Shaping a nanobody against a bacterial BrnT family toxin

Target, the BrnT family toxin: MQLAWDPKKAAYNLRKHGVSFKEAATVFGDPFTVTFGDPDHSTEENRYLTIGRSENQSMLIVVHADRGEEVRIISARRATPRERRFYEEKEQT

Starting nanobody: DVQLVESGGGLVQAGGSLRLSCAASGFISRLDTLYWGRQAPGKGREWVSGIGLYNNVTAYASSVKGRFTISRDNAKNTLYLQMNNLKPEDTALYYCARRVVIALFDYTDYWGQGTQVTVSS

Predicted structure:
């Protein structure tokens, strides 16, 4: 898996959400991630949502697009309590 | 419909090895997760090992880490669990499972019938 992103989007995301794309990229090393098709953008481009833990143990939602073996990070934010509960219930099973 | 068929279980002496297989029918999305679970007599189900098909990252329960290896063969739609250095406490019904994403933050699990592994001392 090759990870990439637009530095301008990374800077914007850090200002808006307080989450660096460098940290967001570490979510893809979490074996318990869950990935969904993004319903708002799935017909225009191959966009996905991934929930998982970063290397700093932050629970993140990462929006990304796939092009073959490359994954391009578009945005990242901290998970809401409901989203965190979804993830945590799966760790306990 | 989706079907999962486990095989490769049996009786083995402690210290021995077995390789379990799970043949999956139907389409498997790379958004799915494949995993192995087990259930010992009189106990609840225990998650053993999983592989996310999107990122190909594997995970193991602490009780099996270093002894068990999960793998898959995409061409055959088959999930494997190589079990080495087996111990009597590994005795259980082993089942494979497929987690299918059905909506945003929603999924359902499909389970196989299981294959029995019995480790004698």
């Amino acid at each position: 898996m090759q990870l990439a992103w637009d530095p301008k989007k990374a800077a914007y995301n850090l200002r808006k959400h307080g989450v660096s794309f460098k940290e967001a990229a570490t979510v893809f090393g979490d074996p318990f991630t869950v990935t969904f098709g993004d319903p708002d953008h799935s017909t225009e481009e191959n966009r996905y949502l991934t929930i998982g833990r970063s290397e700093n143990q932050s629970m993140l939602i990462v929006v990304h697009a796939d092009r073959g073996e490359e994954v391009r990070i578009i945005s990242a934010r901290r998970a809401t309590p409901r989203e965190r509960r979804f993830y945590e219930e799966k760790e306990q099973t | 419909d989706v079907q999962l068929v486990e095989s490769g279980g049996g009786l083995v002496q402690a210290g021995g090895s077995l390789r379990l297989s799970c043949a999956a029918s139907g389409f498997i999305s790379r958004l799915d997760t494949l995993y192995w679970g087990r259930q010992a007599p009189g106990k609840g189900r225990e998650w053993v090992s999983g592989i996310g098909l999107y990122n190909n990252v594997t995970a193991y329960a602490s009780s099996v880490k270093g002894r068990f290896t999960i793998s898959r063969d995409n061409a055959k739609n088959t999930l494997y669990l190589q079990m080495n250095n087996l111990k009597p406490e590994d005795t259980a019904l082993y089942y494979c499972a497929r987690r299918v994403v059905i909506a945003l933050f929603d999924y359902t699990d499909y389970w196989g019938q299981g294959t029995q592994v019995t480790v004698s001392s």

The site covers the target's Phe28 to Phe36 stretch, neighboring strands and a helix bearing Glu83, Phe86 and Lys90. Numbering is sequential along each chain, not by an antibody scheme. All structures and effects on binding are computational judgments from a prediction model, not measurements. Each mutant is built on and compared with the reference, the best design so far.

What does F105M do, given that CDR3's Phe105 lies against target Phe36, Ile51, Ile61, Glu83 and Phe86? Predicted binding is reduced. The mutant cannot be placed reliably, but flexible methionine probably fills this largely hydrophobic patch less well than a ring.

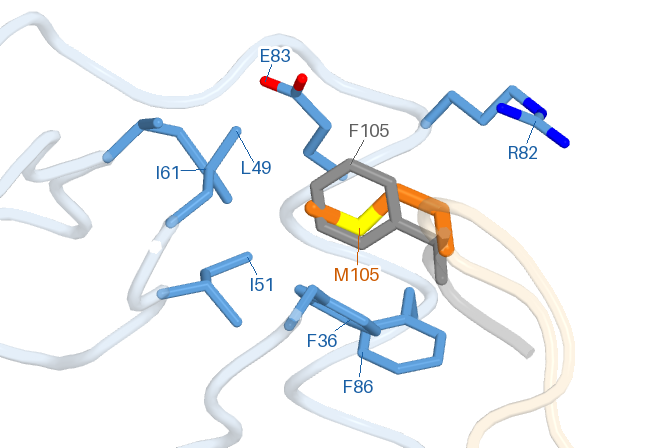
F105M, with the old side chain gray, the new one orange and target residues, including Phe36, Ile51 and Phe86, blue. Only one of the repeated predictions is pictured each time, with dashes for its possible hydrogen bonds; the description keeps to bonds found in a majority of the models.

How does N55D fare, where CDR2's Asn55 hydrogen-bonds to target Thr33 and the Phe28 backbone? It is a predicted loss, with an uncertain binding mode. Aspartate keeps the shape but adds charge and cannot donate hydrogen bonds, which may matter here.

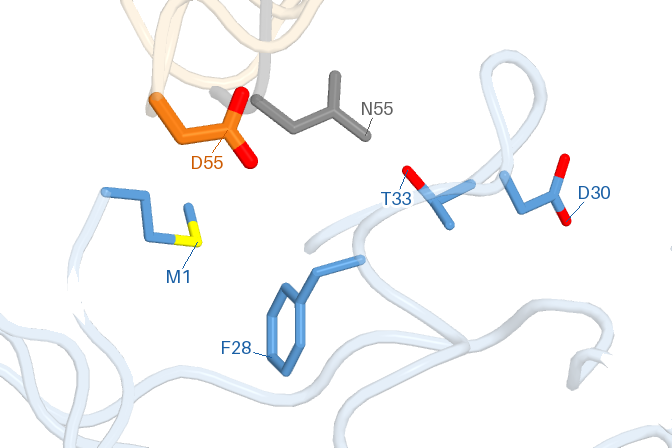
N55D beside target Phe28, Asp30 and Thr33.

What about A59W+D106L, when the binder's Ala59 rests on target Pro31 and Phe32 and its Asp106 only grazes target Phe36 and Phe86? The calculation disfavors the pair and yields no dependable structure. Tryptophan may be too bulky, though neither change is tested alone.

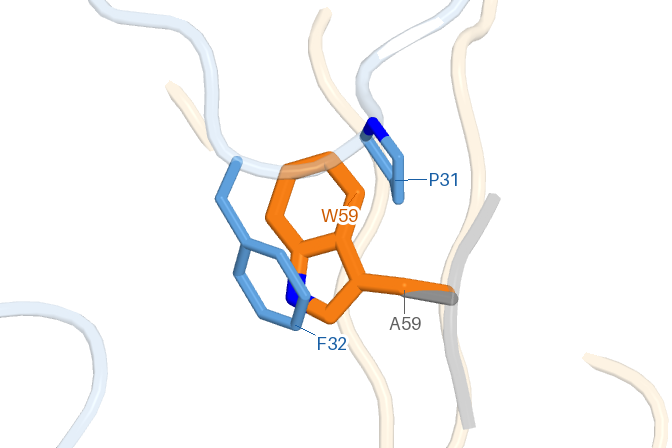
A59W overlaid on the earlier pose, near target Pro31 and Phe32.

And A59R, replacing the same alanine against target Pro31 and Phe32? This mutant is predicted to bind more weakly. Its contacts are unresolved, but a long, charged side chain plausibly suits that nonpolar loop surface poorly.

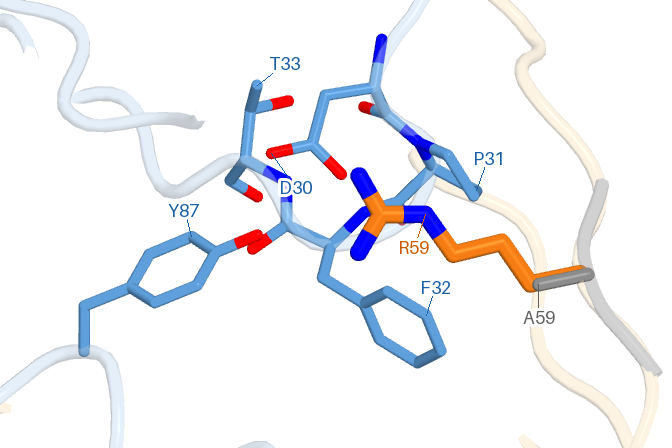
A59R overlaid on the earlier pose, near target Pro31, Phe32 and Tyr87.

What follows from Y54I+T58P in CDR2? Tyr54 contacts target Met1, Phe28, Thr35, His64 and Asp66, hydrogen-bonding to the last two, while the binder's Thr58 just brushes target Pro31. The result is a predicted loss, without a trustworthy placement. Losing the tyrosine's contacts is a likely cause, though proline could contribute.

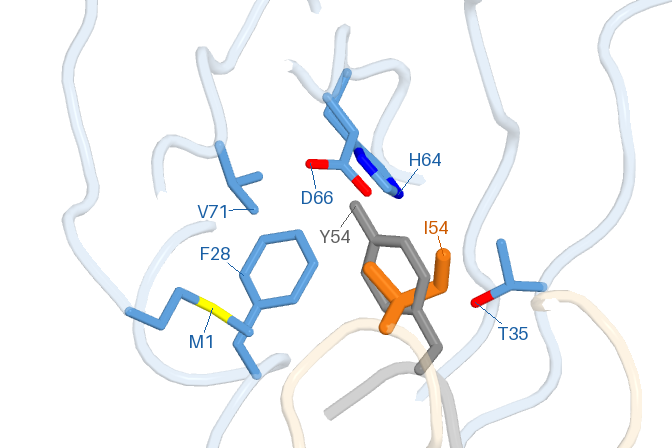
Y54I among target Phe28, Thr35, His64 and Asp66.

What if Y54K alone replaces that tyrosine and its bonds to target His64 and Asp66? Predicted binding is reduced, and the geometry is unclear. Lysine could in principle pair with the aspartate, but apparently cannot make up for the tyrosine.

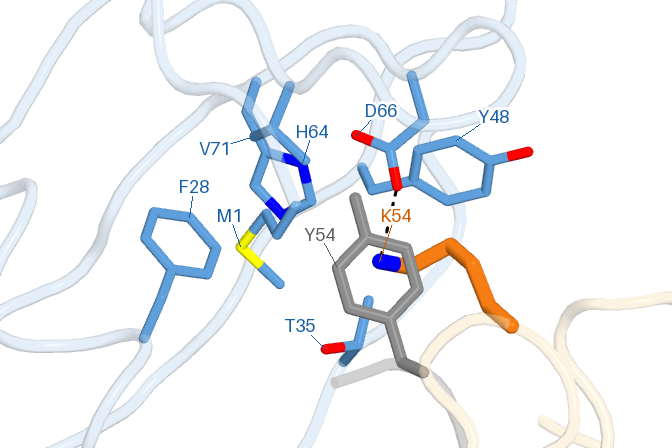
Y54K among target Phe28, Tyr48, His64 and Asp66.

How does T58F+V101P do, with the binder's Thr58 skimming target Pro31 and its CDR3 Val101 leaning on target Phe36? It brings a predicted gain and becomes the reference. Both new residues keep the old partners, so contacts do not explain the result. Proline may steady CDR3, but either change could be responsible.

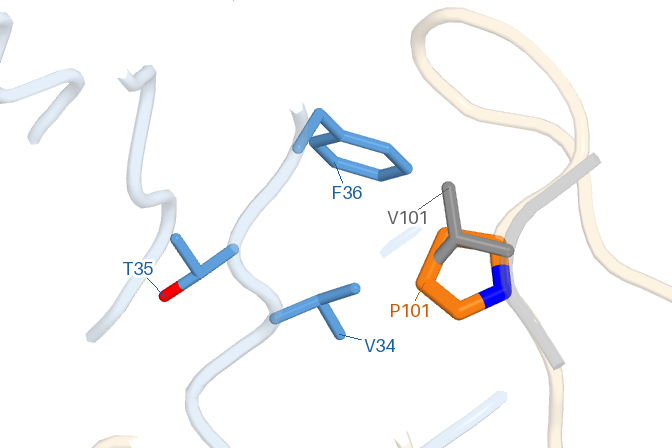
V101P beside target Val34, Thr35 and Phe36.

What comes of Y54F+F58P, which removes the hydroxyl bonded to target His64 and Asp66 and alters the binder's glancing contact with target Pro31? Predicted binding is essentially unchanged, so the reference stays. Phe54 loses both hydrogen bonds and the Asp66 contact, keeps its other target neighbors and reaches target Val71. The binder's Arg99 trades contact with target Lys90 for a hydrogen bond to target Thr93, possibly compensating.

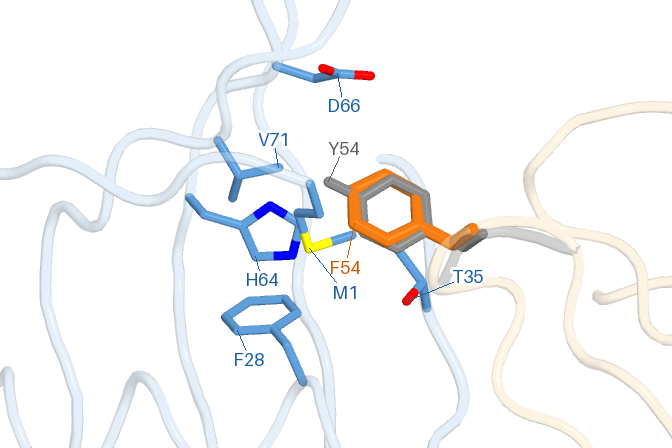
Y54F among target Phe28, His64, Asp66 and Val71.

What does Y54F do by itself, removing the same hydroxyl while the binder keeps Phe58? The predicted loss is large, and no reliable complex emerges. The hydroxyl seems important in this background; why its removal is tolerated alongside Pro58 remains uncertain.

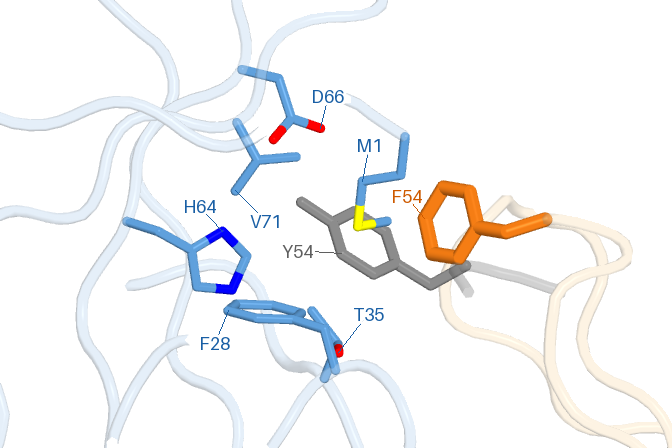
Y54F overlaid on the earlier pose, near target Phe28, His64 and Asp66.

How about Y54R+L104D, changing both that tyrosine and CDR3's Leu104, which sits on target Phe36 and Leu49? The pair is predicted to diminish binding sharply. No placement is convincing, but both changes put charge where uncharged side chains were packed, and either could be costly.

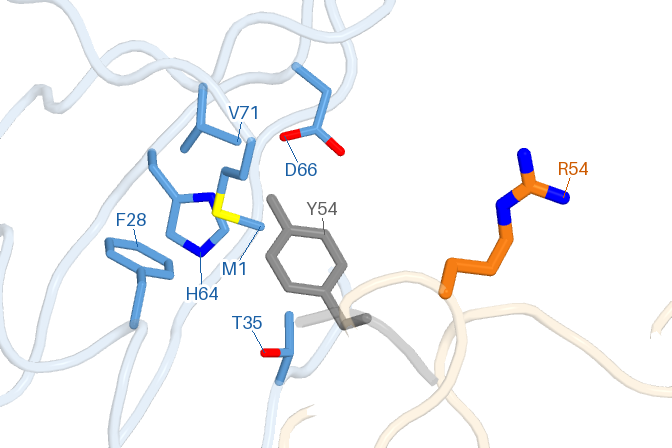
Y54R overlaid on the earlier pose, near target Phe28, His64 and Asp66.

What happens with V57H, where CDR2's Val57 touches target Gly29 and Pro31? The calculation disfavors it. Histidine keeps both contacts, but the binder's Asn55 loses its hydrogen bond to the target's Phe28 backbone, suggesting that the larger ring disturbs the loop.

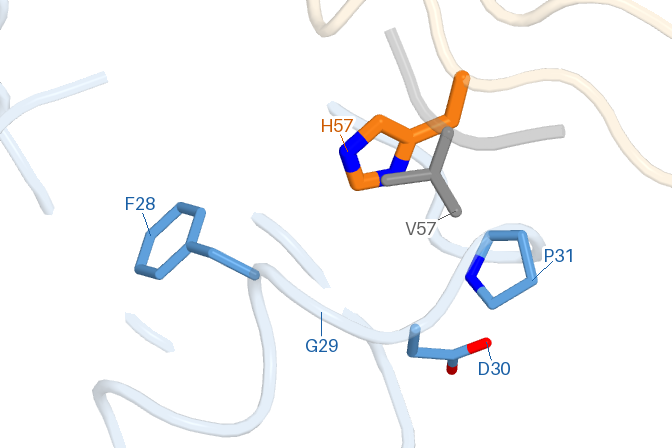
V57H beside target Phe28, Gly29 and Pro31.

What is the effect of R30K+Y54I, when CDR1's Arg30 forms a salt bridge with target Asp66, also a partner of the binder's Tyr54? Predicted binding is greatly reduced, leaving the arrangement in doubt. The earlier position 54 mutants make isoleucine the likelier cause.

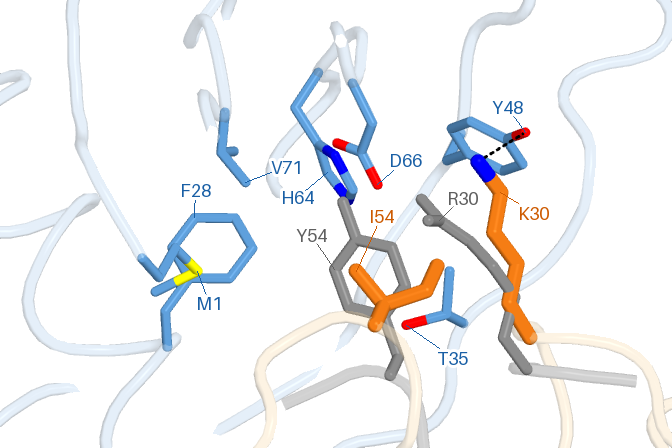
R30K+Y54I near target Phe28, Tyr48, His64 and Asp66.

Where does N55L+R99K lead? The binder's Asn55 now hydrogen-bonds to target Thr33 and the backbones of Phe28 and Asp30, while CDR3's Arg99 lies against the target's like-charged Lys90. This mutant is predicted to bind far more weakly, and its contacts cannot be read with confidence. Leucine's inability to form those bonds is a plausible reason, although R99K may share the blame.

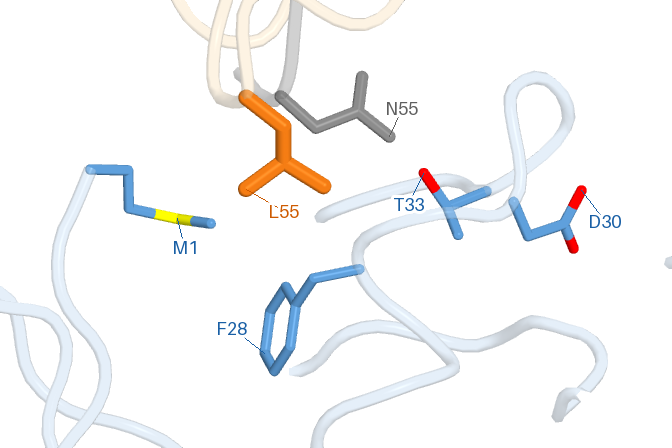
N55L beside target Phe28, Asp30 and Thr33.

What about R30K+N56G, with the binder's Arg30 paired to target Asp66 and CDR2's Asn56 lacking a lasting contact? Predicted binding is improved, and both changes enter the reference. Lys30 keeps the salt bridge and adds packing and a hydrogen bond with target Tyr48, while the binder's Arg99 gains a bond to target Thr93. Lysine may fit better, or glycine may ease the CDR2 turn; their effects are not separated.

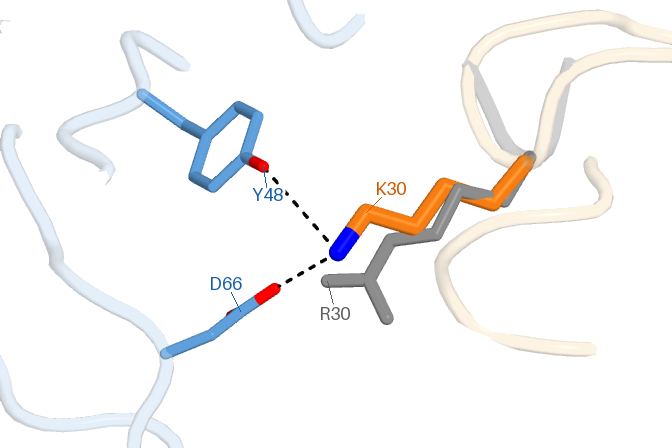
R30K beside target Tyr48 and Asp66.

What does G52N do at a CDR2 glycine with no consistent target contact? It is predicted to boost binding greatly and is carried forward. Asn52 hydrogen-bonds to the backbones of target Pro31 and Thr33 and to the Thr33 side chain, and rests against Pro31. The binder's Asn55 and Pro101 gain packing with target Phe28 and Val34, respectively, while its Leu31 leaves target Phe36. The new amide probably anchors the target loop by satisfying its polar groups.

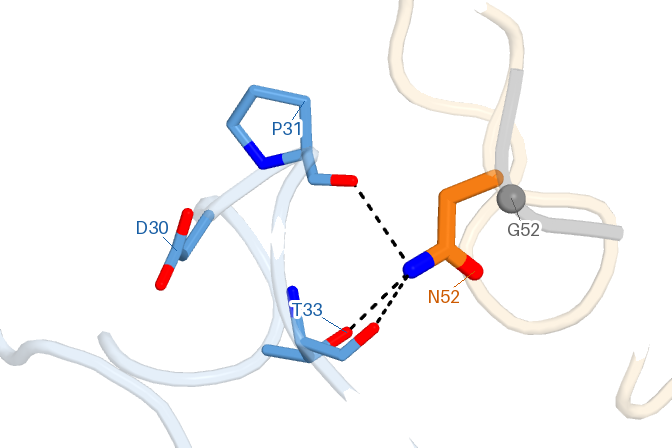
G52N beside target Asp30, Pro31 and Thr33.

How does Y54V+A59F fare, replacing the binder's tyrosine at target His64 and Asp66 and its alanine on target Pro31 and Phe32? It is strongly disfavored by the calculation. Val54 reaches only target Thr35, and Phe59 only target Pro31. The binder's Lys30 loses target Tyr48 and its Asn52 loses the Pro31 backbone bond, though its Asn55 picks up target Met1. Valine may underfill one site while phenylalanine crowds the other.

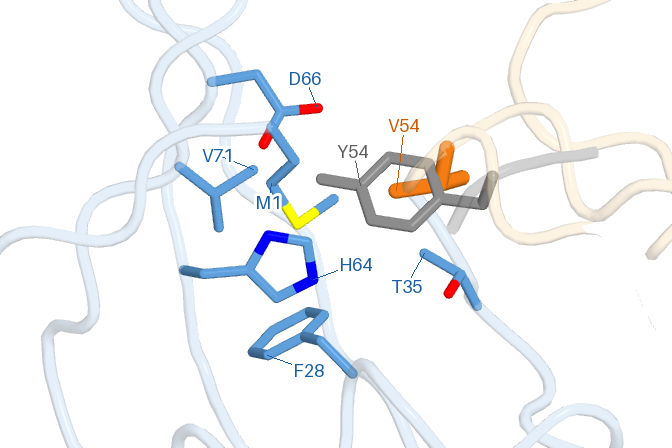
Y54V among target Phe28, Thr35, His64 and Asp66.

Which design comes out best overall? It carries R30K+G52N+N56G+T58F+V101P, has a confidently modelled interface and is predicted to bind far more tightly than the starting nanobody.

Its sequence: DVQLVESGGGLVQAGGSLRLSCAASGFISKLDTLYWGRQAPGKGREWVSGINLYNGVFAYASSVKGRFTISRDNAKNTLYLQMNNLKPEDTALYYCARRVPIALFDYTDYWGQGTQVTVSS

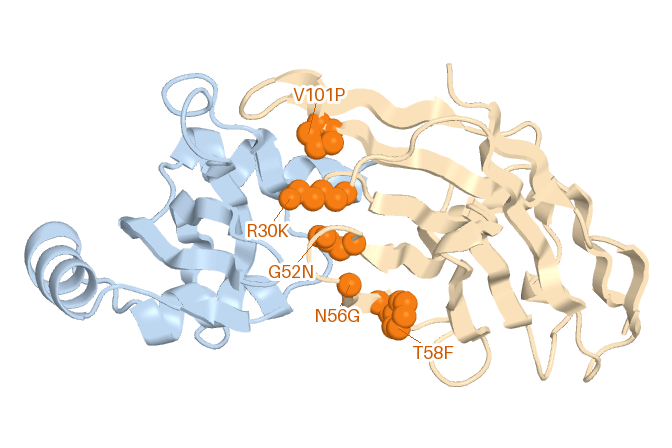
The final complex, with the target pale blue, the binder pale orange and side chains differing from the start as orange spheres.

What does this target want from a binder? The predictions favor a CDR2 with neutral amides, Asn52 and Asn55, bonding to the target's backbone between Phe28 and Thr33, and with Tyr54 offering a ring for packing and a hydroxyl for target His64 and Asp66. In CDR3, they favor aromatic Phe105, which joins nonpolar Leu104 and Pro101 around target Phe36. CDR1 keeps a positive residue at position 30 facing target Asp66. Lys30 with Gly56, and Phe58 with Pro101, are supported only as pairs.

The calculations argue against enlarging the binder's compact Val57 or Ala59, giving up the amide at 55, or replacing the ring at 105 with methionine. They also favor leaving Tyr54 in place: every mutant with a nonaromatic residue there shows a predicted loss, and phenylalanine is tolerated only together with Pro58.